A nanobody against a helix-turn-helix regulator

The target is a helix-turn-helix transcriptional regulator from Rhodobacterales. The site covers a helical face bearing Leu41, Glu42, Val45, Glu48 and Arg49, the stretch from Gly52 to His66, and part of the tail.

Target sequence: MTTLAEFIEASKETQAAIAAKLRISKAYMSDLVNDNRRPGLELAVRIERLTGGKVPASSWISEELHEEPAAGVGEGERAA

The starting nanobody, numbered sequentially rather than by an antibody scheme: QVQLQESGGGLVQAGGSLRLSCVASGRTEDIYLTVWFRQAPGKERKFVAAISPYYTNYAESVKGRFTISRDNAKNTVHLQMNSLKPEDTAVYYCHSYILETSEAYWGKGTQVTVSS

Predicted starting complex, target first:
Amino acid sequence: MTTLAEFIEASKETQAAIAAKLRISKAYMSDLVNDNRRPGLELAVRIERLTGGKVPASSWISEELHEEPAAGVGEGERAA
Amino acid sequence: QVQLQESGGGLVQAGGSLRLSCVASGRTEDIYLTVWFRQAPGKERKFVAAISPYYTNYAESVKGRFTISRDNAKNTVHLQMNSLKPEDTAVYYCHSYILETSEAYWGKGTQVTVSS
Repeated sequence: MTTLAEFIEASKETQAAIAAKLRISKAYMSDLVNDNRRPGLELAVRIERLTGGKVPASSWISEELHEEPAAGVGEGERAA
Repeated sequence: QVQLQESGGGLVQAGGSLRLSCVASGRTEDIYLTVWFRQAPGKERKFVAAISPYYTNYAESVKGRFTISRDNAKNTVHLQMNSLKPEDTAVYYCHSYILETSEAYWGKGTQVTVSS
């Protein structure tokens, strides 16, 4: 299991080449590599399949699905 | 189109077991990946377990108690839940990627209630 950034580095391919294989923009690819965005499940599966399972779709899933941490912070929830 | 349906929820006492199922309609061979989530009232939806051809993965809070599995003959994914605790009370959702449509779908949810 590796990160997407680690996979790209080991592959010797450019981010642009990988983005083309995944059918996403170069900007979106950069955001994924830098942890600025997370893929939806469809793209996560394409990444998993492209990498032969080295970057699992589950690696993008956080323990909580949340989008607004300031408004509805649930950080104390993990005590259960 | 493809619909996902969960089943197997219900009311159970602490320490008991339930087996959830997630069934894809329409095509029998095309679930690639399923992720189970759960949502307690007033809480965010939380990851429980995932299965793909490469792995199974579990939230720390359920490891050793829950087991995810796939029945390819029936295009069904199961979540076996043992040693249930009141904090497992939630609506459980499956979220599955279907190869033939190349899309992900949510099920409607099934209620699990664990009484003390």

Nothing here was measured: structures and effects on binding all come from computation. Each round alters the best design so far and is compared with it. Replaced residues are always the binder's, and the residues they touch are the target's.

The first round makes Ala104Gly in CDR3, where alanine rests against Leu41 and Glu42 and hydrogen-bonds to Glu42 through its backbone. Computed binding goes down sharply, and the binder can no longer be placed reliably. Glycine probably costs a useful methyl contact and loosens the backbone.

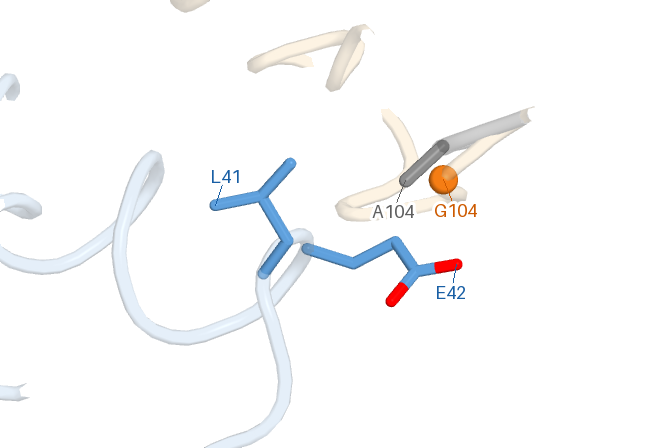
Ala104Gly beside target Leu41 and Glu42, with the old side chain gray, the new one orange and target residues blue. Throughout, dashed lines are the polar contacts of just the one model drawn; a bond that most other predictions lack is treated as absent in the text.

Round two combines Tyr55Arg, Tyr97Gln and Glu103Gln. Tyr55, in CDR2, lies against Glu48, Pro56 and Ser58, hydrogen-bonding to Glu48 and the backbone of Ala57 and Ser58. In CDR3, Tyr97 covers Glu42 and Val45, while Glu103 grazes Glu42. The variant ranks far worse, with no dependable pose. Losing two aromatic surfaces at once may be the cause.

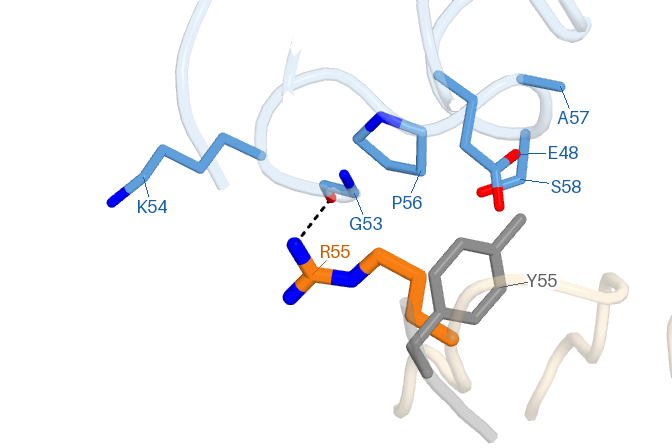
Tyr55Arg with target Glu48, Pro56, Ala57 and Ser58.

Next come Tyr55Phe, which removes that tyrosine's hydroxyl, and Ser96Lys, at a CDR3 serine that brushes Leu41. The pair is predicted to be very harmful, and its placement is uncertain. Either the lost hydrogen bonding or a long charged side chain beside leucine could be responsible.

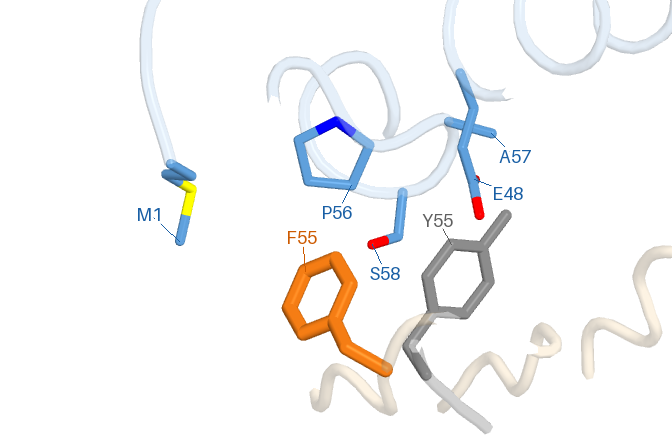
Tyr55Phe near target Glu48, Pro56 and Ser58.

Round four pairs Tyr97Arg, at the ring over Glu42 and Val45, with Ser102Thr, at a CDR3 serine just reaching Glu42. The modelled interaction gets much weaker and no clear arrangement emerges. Arginine might complement Glu42 but be a poor cover for Val45, though threonine's part is unknown.

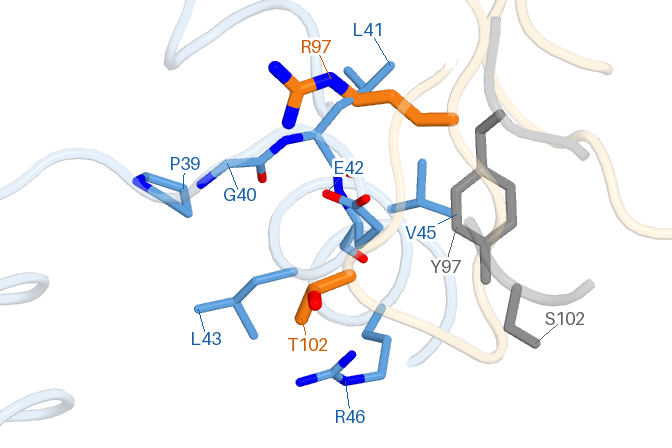
Tyr97Arg and Ser102Thr around target Leu41, Glu42 and Val45.

Round five brings Tyr32Arg, Ala50Asp and Glu103Gly. Tyr32, in CDR1, spans Val45, Glu48 and Arg49 and hydrogen-bonds to Glu48; Ala50, in CDR2, skims Ser58, as Glu103 does Glu42. Computed binding goes down steeply, leaving the pose unresolved. One plausible cost is trading a ring for a positive charge beside the target's Arg49.

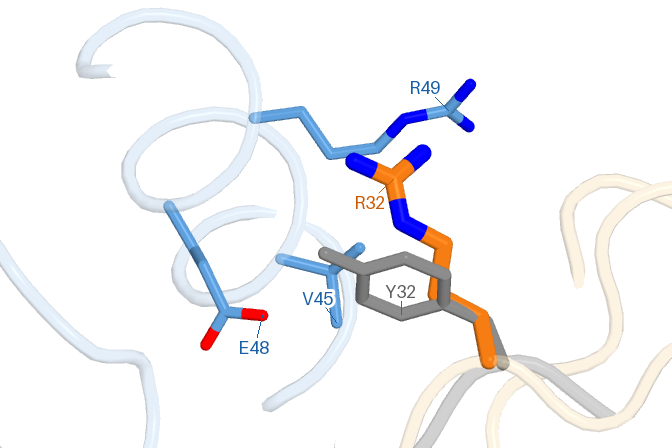
Tyr32Arg with target Val45, Glu48 and Arg49.

Round six makes Ser102Asn alone, at the serine on the fringe of Glu42. It is predicted to be helpful and is carried forward. Asparagine lightly meets both Glu42 and Arg49, while the binder's Tyr55 gains target Met1 and its Phe47 loses side-chain contact with Glu63. A longer neutral polar group may suit this mixed-charge edge, although the contacts are too faint to explain much.

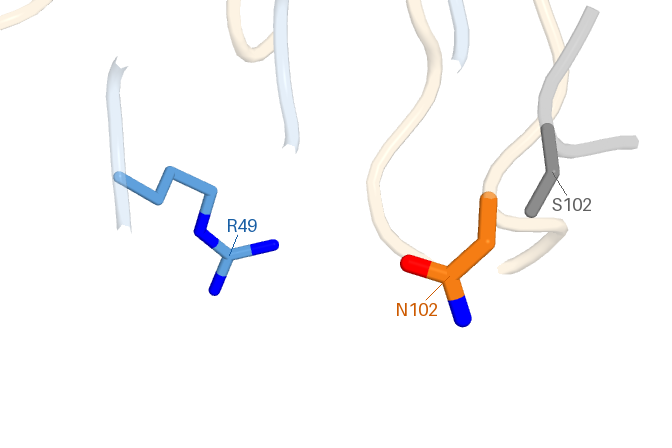
Ser102Asn near target Arg49.

Round seven tries Tyr55Pro, Asn57Thr and Tyr97Asn. The tyrosines hold the patches around Glu48 and Val45 respectively, and Asn57, in CDR2, hydrogen-bonds to Ser58. The design ranks far worse and cannot be positioned with confidence. Possibly too much contact disappears at once, with proline also constraining CDR2.

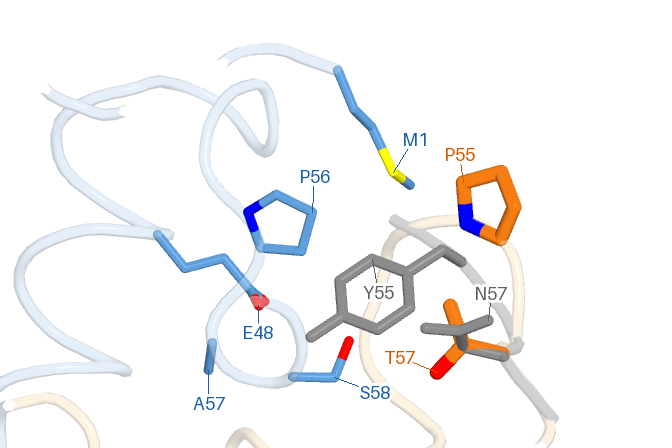
Tyr55Pro and Asn57Thr near target Glu48, Pro56 and Ser58.

In round eight the replacements are Tyr54Leu and Glu103Lys. Tyr54, in CDR2, lies over Glu48, Gly52 and Gly53, and Glu103 sits near the like charge of Glu42. The modelled interaction gets weaker. Lys103 settles against Glu42, but Leu54 keeps only Glu48, and the binder's Tyr55 leaves Met1. Uncovering the glycines may outweigh any relief of charge repulsion.

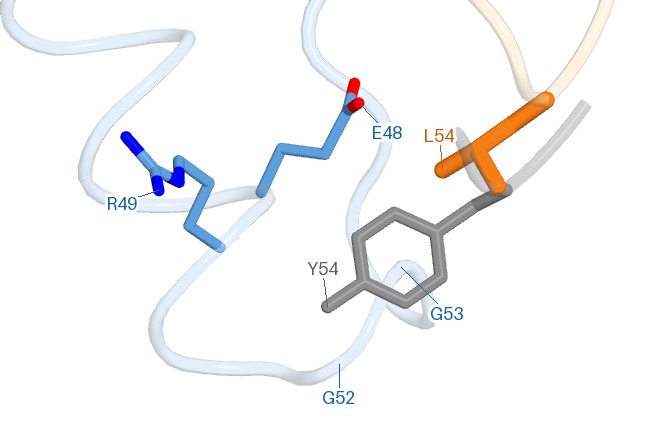
Tyr54Leu with target Glu48, Gly52 and Gly53.

Round nine joins Glu103Lys, again beside Glu42, to Asn57Arg, at the hydrogen bond to Ser58. Computed binding goes up, and both are kept. The pose shifts, with Arg57 lying along Ser58 and bonding to its backbone, and Lys103 only brushing Glu42. Longer reach and the removal of an acid facing an acid could both contribute.

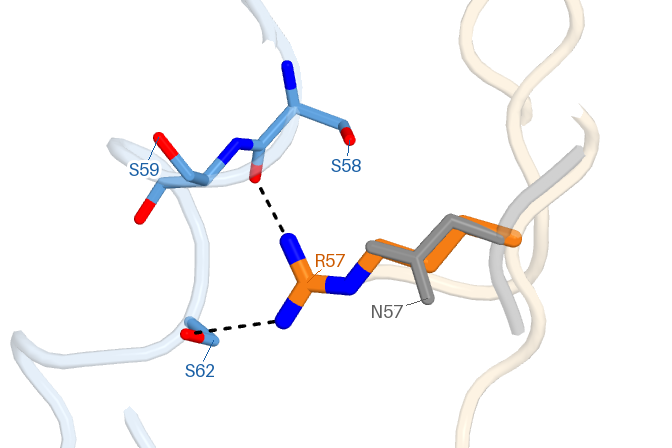
Asn57Arg near target Ser58, Ser59 and Ser62.

Round ten tests Leu99Pro, at a CDR3 leucine in marginal contact with Arg49. This is predicted to be very harmful. The binder shifts, yet proline keeps the same faint contact, so the contacts offer no explanation. An altered loop shape is one possibility.

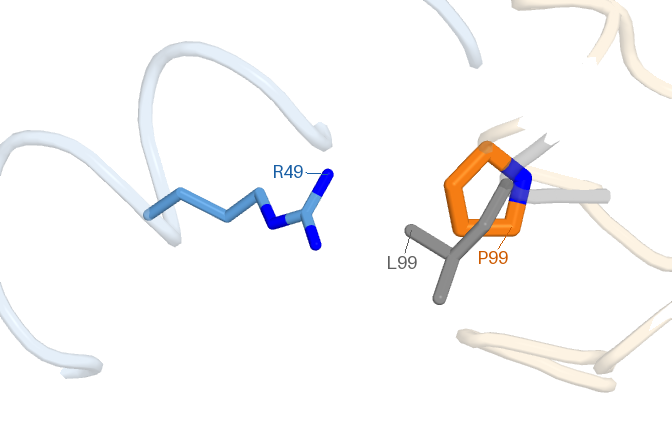
Leu99Pro beside target Arg49.

Round eleven combines Leu33Ile, at a CDR1 leucine against Leu41 and Val45, with Tyr55Pro, at the tyrosine reaching Met1, Glu48 and Pro56 through Ser58. The result ranks worse. In a shifted pose, Ile33 retains only Leu41 and Pro55 has no lasting partner. The binder's Ser52 loses its hydrogen bond to Glu48 and its Tyr32 leaves Arg49, losses that new contacts elsewhere apparently fail to offset.

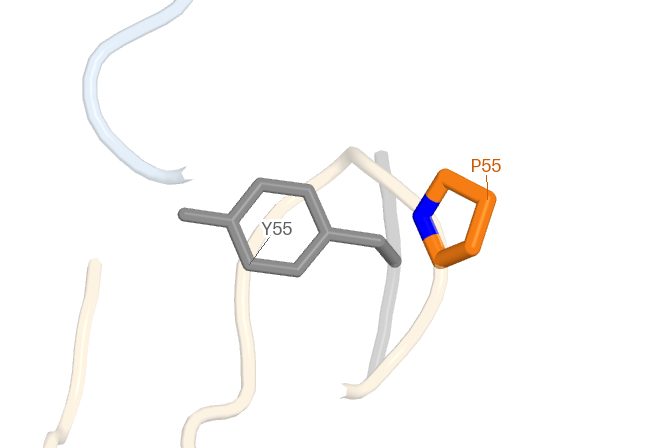
Tyr55Pro, with no target residue close enough to be drawn.

Round twelve makes Tyr32Gln, at the ring across Val45, Glu48 and Arg49, and His95Val, at a CDR3 histidine against Leu41. The modelled interaction gets far weaker, without a trustworthy pose. As with arginine earlier, a flexible polar side chain may be unable to stand in for Tyr32, though neither was tried alone.

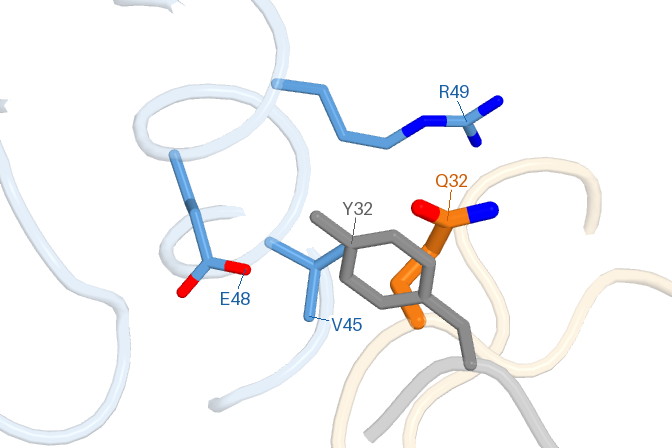
Tyr32Gln with target Val45, Glu48 and Arg49.

Round thirteen takes Leu33Phe, Ser52Thr and Ala104Gly. Leu33 meets Leu41 and Val45, Ser52 in CDR2 hydrogen-bonds to Glu48, and Ala104 adjoins Leu41 and Glu42. Computed binding goes down heavily and the placement is doubtful. The glycine was already damaging by itself, so little can be said about the other two.

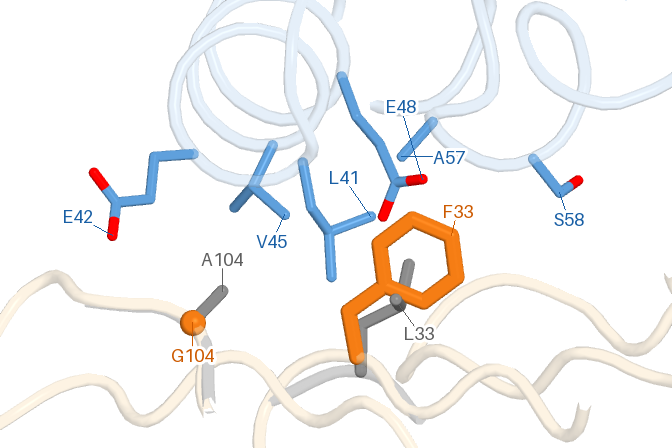
Leu33Phe and Ala104Gly near target Leu41, Glu42 and Val45.

Ser52Tyr, Arg57Ser and Ala104Tyr follow, at residues contacting Glu48, Ser58, and Leu41 with Glu42, respectively. Together they are predicted to be very harmful, and no convincing complex forms. Large rings may crowd spaces suited to small residues, while serine gives up arginine's reach.

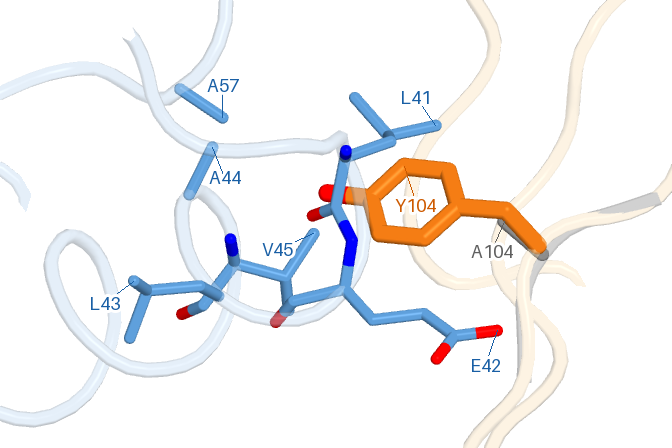
Ala104Tyr among target Leu41, Glu42 and Val45.

Round fifteen makes Ser96Tyr, at the serine skimming Leu41, and Tyr97Ser, at the ring on Glu42 and Val45. This ranks far worse, with an undetermined pose. A ring at 96 probably points elsewhere and cannot substitute for one at 97.

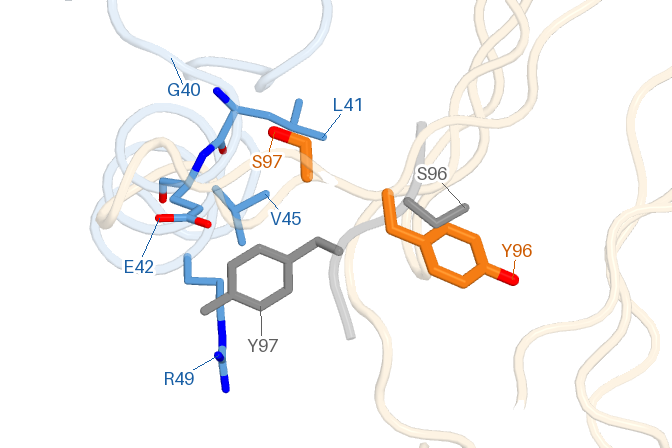
Ser96Tyr and Tyr97Ser around target Leu41, Glu42 and Val45.

Round sixteen combines Tyr54Leu, Tyr55Ala and Leu99Pro. Tyr54 covers Glu48, Gly52 and Gly53, Tyr55 hydrogen-bonds to Glu48, Ala57 and Ser58, and Leu99 grazes Arg49. The modelled interaction gets stronger, and all three are kept. The binder reseats: Leu54 now reaches both glycines as well as Glu48, Ala55 touches Pro56, and Pro99 meets Val45. Its Arg57 extends to Ser59 and the backbone of Ile61, while its Leu33 and His95 leave the helix. Perhaps the smaller residue at 55 permits a fit that suits Leu54 and Pro99, both present in earlier losing variants, but no replacement can be credited separately.

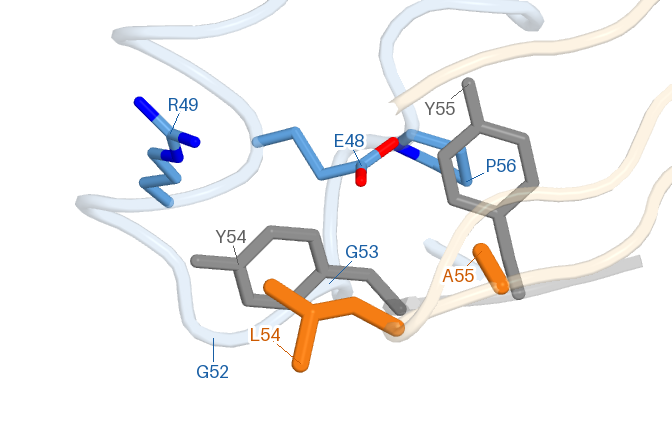
Tyr54Leu and Tyr55Ala with target Glu48, Gly52, Gly53 and Pro56.

This is the best design overall. It carries Tyr54Leu, Tyr55Ala, Asn57Arg, Leu99Pro, Ser102Asn and Glu103Lys, ranks far better than the start, and has a confidently predicted interface.

Its sequence: QVQLQESGGGLVQAGGSLRLSCVASGRTEDIYLTVWFRQAPGKERKFVAAISPLATRYAESVKGRFTISRDNAKNTVHLQMNSLKPEDTAVYYCHSYIPETNKAYWGKGTQVTVSS

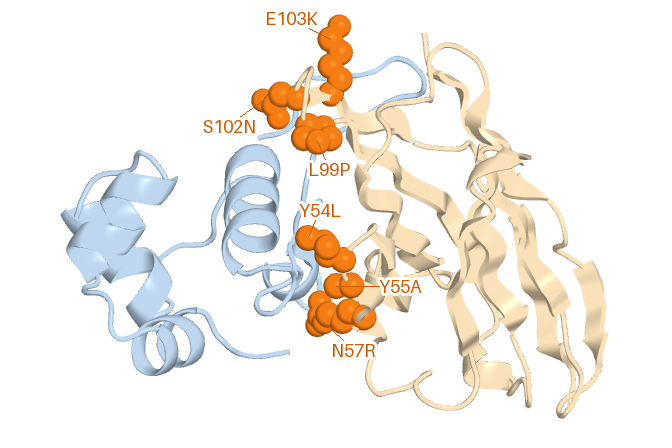
The final complex, with the target pale blue, the binder pale orange and side chains differing from the start as orange spheres.

The predictions favor aromatic cover for the target's helix around Val45, supplied by the binder's Tyr32 and Tyr97, with hydrogen bonds from its Tyr32 and Ser52 to target Glu48. Every variant replacing either tyrosine fared badly, though always alongside other changes. The binder's framework residues Val35, Phe37 and Phe47, never varied, give hydrophobic cover to target Ile61.

Around that core, the predictions favor long or polar side chains matched to the target's charges. In the final model, binder Arg57 forms a salt bridge with target Glu63, binder Glu100 forms one with target Arg49, and binder Asn102 lies against target Glu42. The backbone at binder positions 102 and 104 also hydrogen-bonds to the target's tail. They favor keeping alanine at 104 over glycine or a bulky ring, and probably avoiding an acid at 103. Leu54, Ala55 and Pro99 are favored as a set, and proline at 99 without those partners is best avoided.